# A minibinder against a bacterial glycolipid-binding protein

Target, a bacterial glycolipid-binding protein or one domain of it: MLPIPRTVCWIPSWSASHPDVGIEHLRLSEGQADGLVVAIDDERGPFRLHYRLSWDAQWCLRDAALSLIGGEGVAARTMGLATDGQGHWTDDRGAALPALEGCLDIDIWPTPFTNSFPIRRVSLAVGERREFRMAWVDGTALTVRPQAQAYRRLDERRYRFESLDGSGFTADLEVDGHGLVVDYPGLFRRV

Starting binder: MLPKYAEKKVGDYVYVIKREQGYAFLQKYKVEDFESGKIEATARLKDSKTVDEAIERMEELIAS

The two are predicted to dock like this:
């Protein structure tokens, strides 16, 4: 098995006005990620999203720090989240976030890196499906809310993602041997 | 009011709309590519009032 990459890049493909414009650069180390997304949002314009994540040896998230720089004249924003891996979350001031109670994993739009958390934390057998309560972050607005999701392992390299929000959204993700996304159809492509 | 999920065929294209709180994801397919899942374009839009308004907005963005 090859070692986990120290650097990963993705091209966002989710913009209708600027398809394949932008890049994510992710630096990985043991239990830590430092990612930067530079892209153009169709509604909000160009932005930079920086995120730093830490997690334990079982891929249980511990900390997330995000910063967003949007358009000219818009103040930079930040968000800090901490969790104990048992579903209890606090903000960067130490205040409890009860809306996130029971969430174990973070999911950040617009990066596919965080899709790796359920994949790496839970070793699904081929054909197995598991439901998750995600702390879902919109990185273009720096808001967070709970979201129910599911993953089904389709084969060695593919997982079916499902939003359990009544929309019926699904996507069949291709990942590498470390659970890092290679192709997220219509949204992200690894380069 | 935009539903949580919609599919609409307009000419040679099928549009799939999936609504999140405050936003809608649209995926545009050529009719011949719809069953295979090859996506022509994607958009993430603020909530539109109708499916037709969302499609129109997506096409404005594609043309820009």
């Amino acid at each position: 098995m090859l070692p986990i990459p120290r650097t990963v890049c993705w091209i966002p493909s989710w913009s209708a006005s600027h398809p394949d414009v932008g890049i994510e650069h992710l630096r990985l180390s043991e239990g830590q990620a430092d990612g930067l997304v530079v892209a153009i949002d169709d509604e909000r314009g160009p932005f930079r999203l920086h995120y730093r994540l830490s997690w334990d040896a079982q891929w249980c998230l511990r900390d997330a720090a995000l910063s967003l720089i949007g358009g000219e004249g818009v103040a930079a924003r930040t968000m800090g989240l901490a969790t104990d891996g048992q579903g209890h979350w606090t903000d960067d001031r130490g205040a409890a976030l009860p809306a996130l109670e029971g969430c174990l994993d973070i999911d950040i739009w617009p990066t596919p890196f965080t899709n790796s958390f359920p994949i790496r934390r839970v070793s699904l057998a081929v054909g197995e499906r598991r439901e998750f309560r995600m702390a879902w972050v919109d990185g273009t607005a720096l808001t967070v809310r709970p979201q129910a999701q599911a993953y089904r392992r389709l084969d060695e390299r593919r997982y079916r993602f499902e939003s359990l929000d009544g929309s019926g959204f699904t996507a069949d993700l291709e990942v590498d041997g470390h659970g890092l996304v290679v192709d997220y159809p219509g949204l992200f492509r690894r380069v | 009011m935009l539903p949580k999920y919609a599919e609409k065929k307009v000419g040679d294209y099928v549009y799939v709309i999936k609504r999140e709180q405050g936003y809608a994801f649209l995926q545009k397919y050529k009719v011949e590519d719809f069953e295979s899942g090859k996506i022509e374009a994607t958009a993430r839009l603020k909530d539109s009032k109708t499916v037709d308004e969302a499609i129109e907005r997506m096409e404005e963005l594609i043309a820009s």

All structures and binding outcomes here are computed, not measured.

1. I'd call L61R with S64H a heavy loser for predicted binding. In the baseline, the best design so far, L61 of the binder's second helix rests against target S17 and D42, while S64 at the tip only grazes S17. The candidate cannot be placed reliably on the target, and neither swap can be singled out.

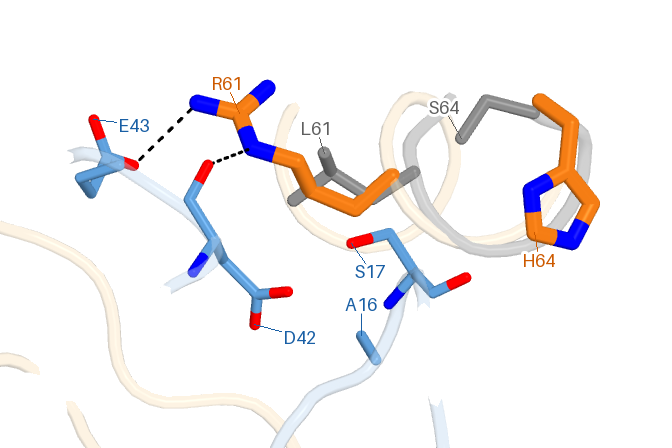
L61R and S64H near target A16, S17, D42 and E43, with old side chains gray, new ones orange and target residues blue. Here and below, any dashes link polar atoms that lie close in one sampled model; the text follows the consensus of the predictions, so the two can differ.

2. Together, I39H, L45M and M58F sharply weaken predicted binding. Binder I39, in a loop, lies against target P185 and G186, while L45 and M58 brush target E43 and A16. Polar histidine may suit the proline surface poorly, but the pose becomes too uncertain to tell.

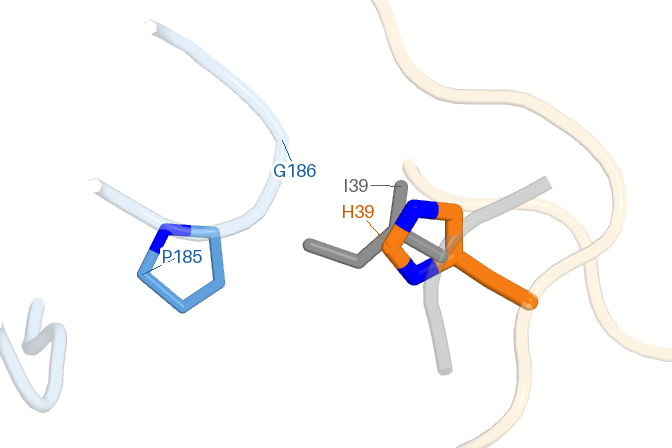
I39H beside target P185 and G186.

3. Adding R44Y, K46E and M58I should make binding much weaker, and the model finds no dependable pose. In the binder's fourth strand, R44 lies against target W109, forms a salt bridge with D138 and hydrogen-bonds to T140. Tyrosine cannot supply that charge, and K46E puts an acid beside target E43. Either could contribute.

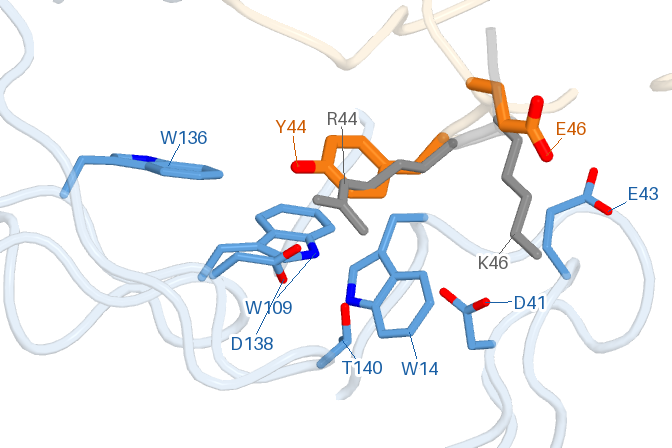
R44Y and K46E with target E43, W109, D138 and T140.

4. With Q27L and T42F, the modelled complex seems far more loosely bound and loses its clear arrangement. Binder Q27 only skims target P185. T42, in the fourth strand, touches target W14 and hydrogen-bonds to the backbones of A16 and G186. A phenyl ring may overcrowd this site, though that swap is not isolated.

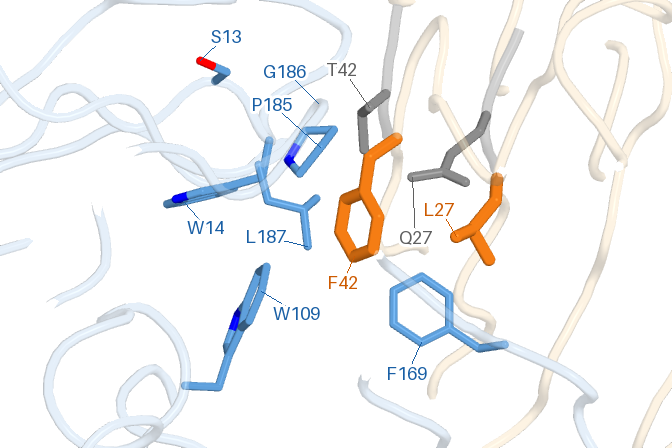
T42F and Q27L with target W14, P185, G186 and L187.

5. I'd call K46R neutral for predicted binding. This binder loop position keeps its backbone hydrogen bond and contact with target E43, and arginine adds a salt bridge to it. The extra pairing brings no evident benefit, so the baseline stands.

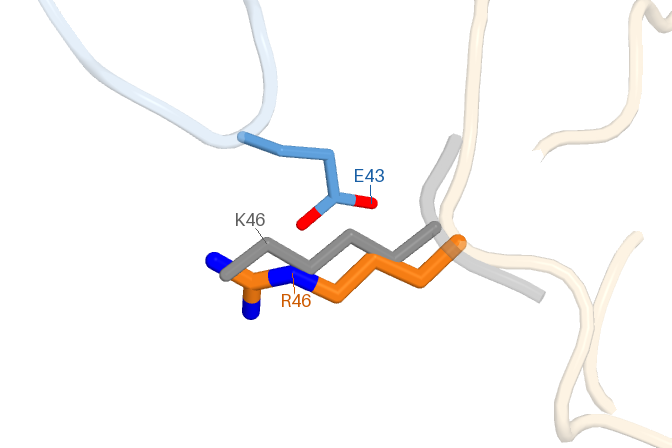
K46R beside target E43.

6. A43L with R44F greatly weakens predicted binding, leaving the binder's placement unresolved. Binder A43 sits lightly against target W14, A16 and D42, where leucine may lack room. Phenylalanine at 44 gives up the side-chain bonds to target D138 and T140.

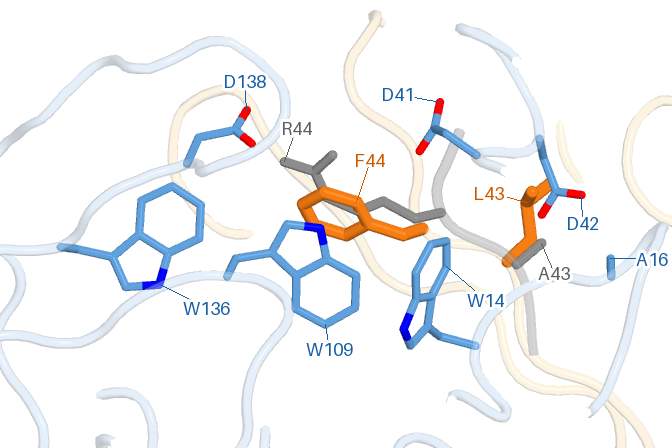
R44F and A43L with target W14, A16, D42, W109 and D138.

7. Adding T42F and R44L should make binding far weaker. Both fourth-strand residues trade polar side chains for hydrocarbon, and again no trustworthy pose emerges. Binder R44 has now been replaced three ways with large losses, which suggests it matters, although each replacement comes with other swaps.

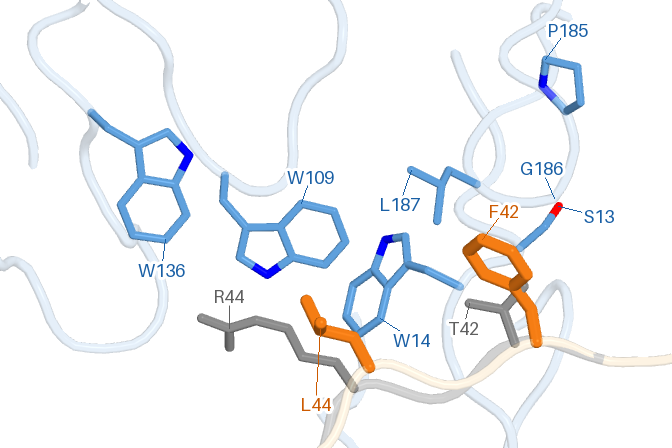
T42F and R44L with target W14, W109, G186 and L187.

8. With Y23W and L61F, the modelled complex seems about as tightly bound. Position 23, in the binder's third strand, exchanges a hydrogen bond to target R44 for contact with target E43 and R44. F61 keeps target S17 and D42 and also reaches E43. Elsewhere, binder E20 gains a hydrogen bond to target Q147, and binder R57 a salt bridge to E43. The added contacts yield no net gain, and the starting design remains the baseline.

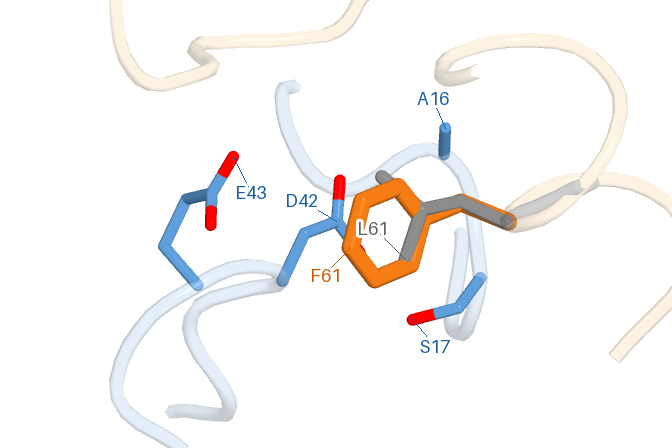
L61F with target S17, D42 and E43.

9. I'd call E20I a winner for predicted binding. This second-strand position gives up a salt bridge with target R145 and instead leans on target F169. Covering an aromatic ring may be worth more than the ion pair, and removing an acid near target D165 may also help. E20I enters the baseline.

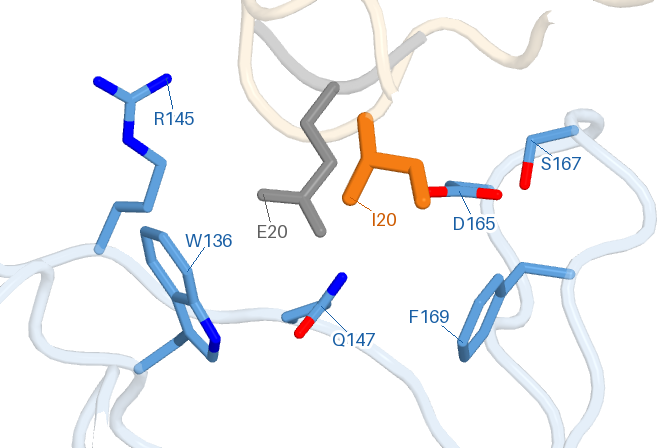
E20I with target R145, D165 and F169.

10. Together, K4N, K18Y and I20H improve predicted binding. Binder loop residue N4 keeps contact with target G166 but loses lysine's hydrogen bond to the D165 backbone. Y18, in the second strand, extends lysine's contact with target G168 and F169 to S167, plausibly because a flat ring fits this loop well. H20 leaves F169 for target W136 and hydrogen-bonds to Q147 and D165. All three are carried forward and share the credit.

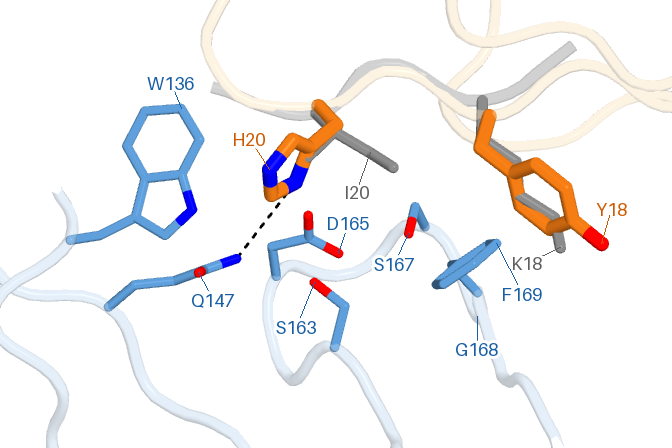
I20H and K18Y with target W136, Q147, D165, S167, G168 and F169.

11. Adding N4K, H20Y and Y23F should make binding weaker. Binder K4 regains its bond to the target D165 backbone and touches S167, while Q21 picks up target Q147. However, Y20 lies against target D165 and F169 without histidine's hydrogen bonds, F23 lacks the hydroxyl that bonded to target R44, and binder K46 loses its backbone bond to target E43. The lost bonds may add up, and the baseline holds.

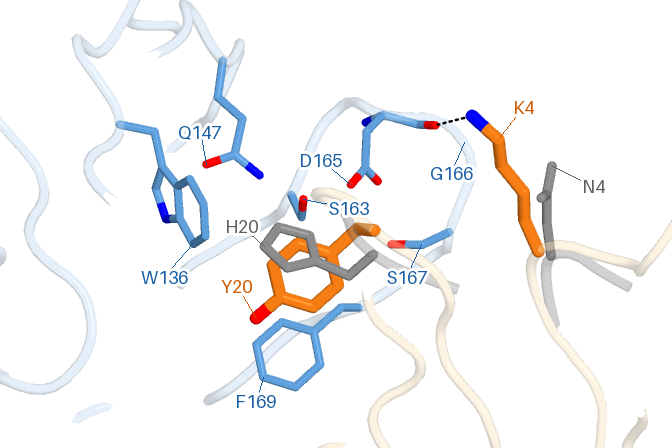
H20Y and N4K with target W136, Q147, D165, G166 and F169.

12. With H20F, the modelled complex seems just as tightly bound. Phenylalanine touches the same target residues, W136, Q147 and D165, without hydrogen bonds. Filling this space evidently serves about as well as bonding within it. The baseline keeps H20.

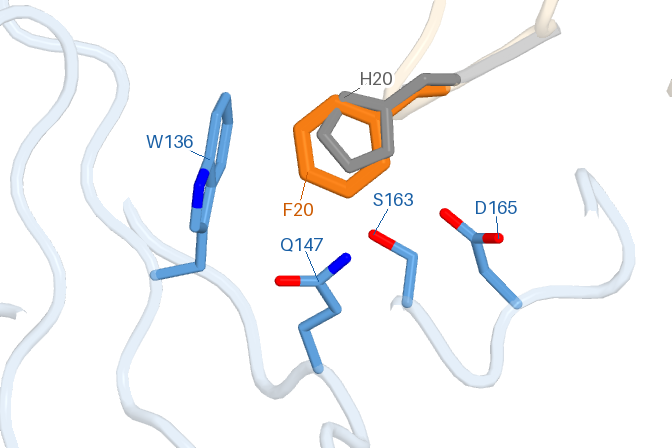
H20F with target W136, Q147 and D165.

13. I'd call Y18S a loser for predicted binding. Serine still reaches target F169 but lets go of S167 and G168. This lone swap suggests that broad coverage of the target loop is valuable, and Y18 stays.

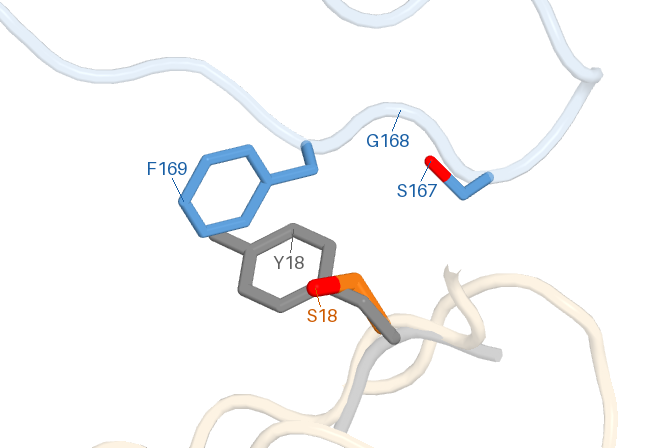
Y18S beside target S167, G168 and F169.

14. Y18L, Q21R and S64A together strongly weaken predicted binding. Binder L18 retains target S167 and F169 but misses G168. At loop position 21, arginine keeps target W136 but moves its contact and hydrogen bond from R145 to Q147, perhaps repelled by R145's positive charge. A64 loses a faint touch on target S17. These modest shifts do not fully explain so large a drop.

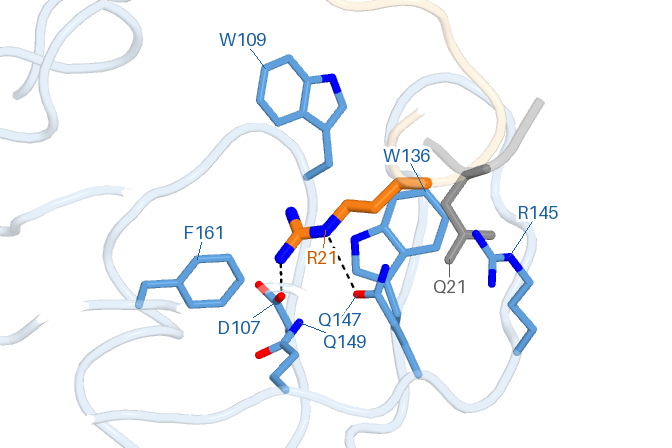
Q21R with target W136, R145 and Q147.

15. Adding H20R and I62Q should make binding tighter. Binder R20 abandons target W136 and the bonds to Q147 and D165, and lies against F169, as isoleucine did. Q62, in the second helix, turns a marginal contact with target A16 into a firmer one, and binder Q21 switches from target R145 to Q147, forming a hydrogen bond. Arginine may suit an aromatic surface near an acid, but its share is unknown. Both swaps join the baseline.

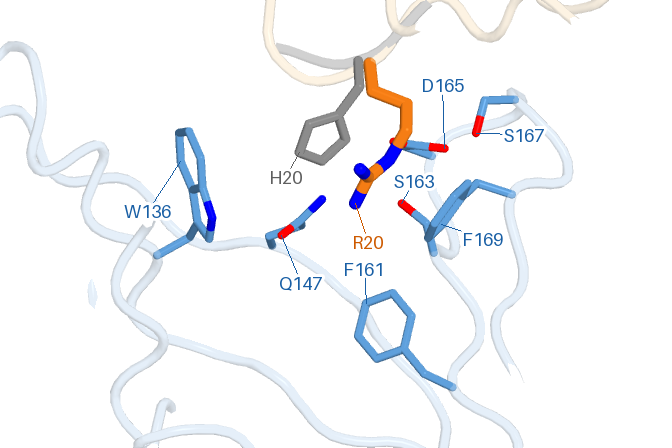
H20R with target W136, Q147, D165 and F169.

16. With Y23D, the modelled complex seems about equally well bound. Tyrosine's hydrogen bonds to target R44 and D138 vanish, and aspartate makes no lasting contact. Binder R44 loses its salt bridge to D138, but also its unfavorable closeness to target R44. Binder K46 now pairs with D138, R20 hydrogen-bonds to target S163, and L45 meets target E43. The changes may cancel, and Y23 is retained.

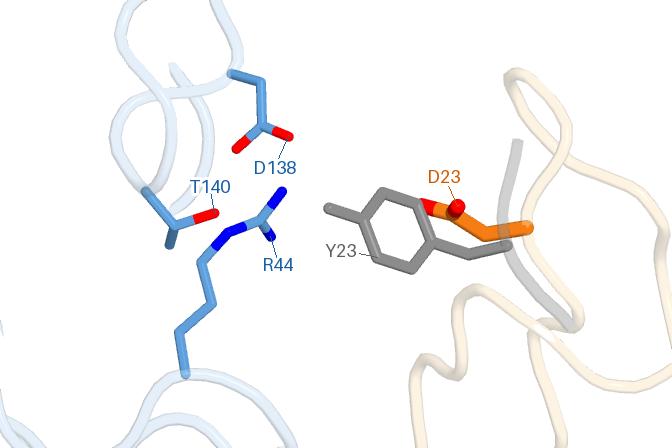
Y23D with target R44, D138 and T140.

The best design is candidate 15, which carries K4N, K18Y, E20R and I62Q. It has a confidently modelled interface and is predicted to bind far better than the start.

Final binder: MLPNYAEKKVGDYVYVIYRRQGYAFLQKYKVEDFESGKIEATARLKDSKTVDEAIERMEELQAS

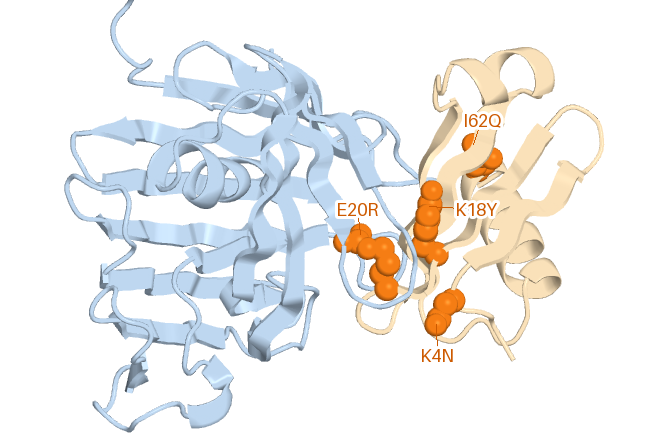
The final complex, with the target pale blue, the binder pale orange and side chains that differ from the start as orange spheres.

The predictions favor a binder that covers the target's S167–F169 loop with a broad side chain such as tyrosine at 18. Position 20 accepts varied chemistry, with isoleucine or arginine against target F169, or a ring against W136. Glutamine suits 21, beside target W136 and Q147, and appears in the best design at 62, against target A16.

The predictions also favor keeping the binder's original core contacts: hydrophobic F25 and I39 against target P185–L187, small polar T42 between target W14, A16 and G186, and positive R44 at target W109, D138 and T140. Lysine or arginine serves at 46, beside target E43, while position 23 is forgiving. They disfavor glutamate at 20 and serine at 18 and, on the evidence of combined swaps only, bulky or nonpolar replacements at 42–44. Extra salt bridges alone bring no dependable predicted gain.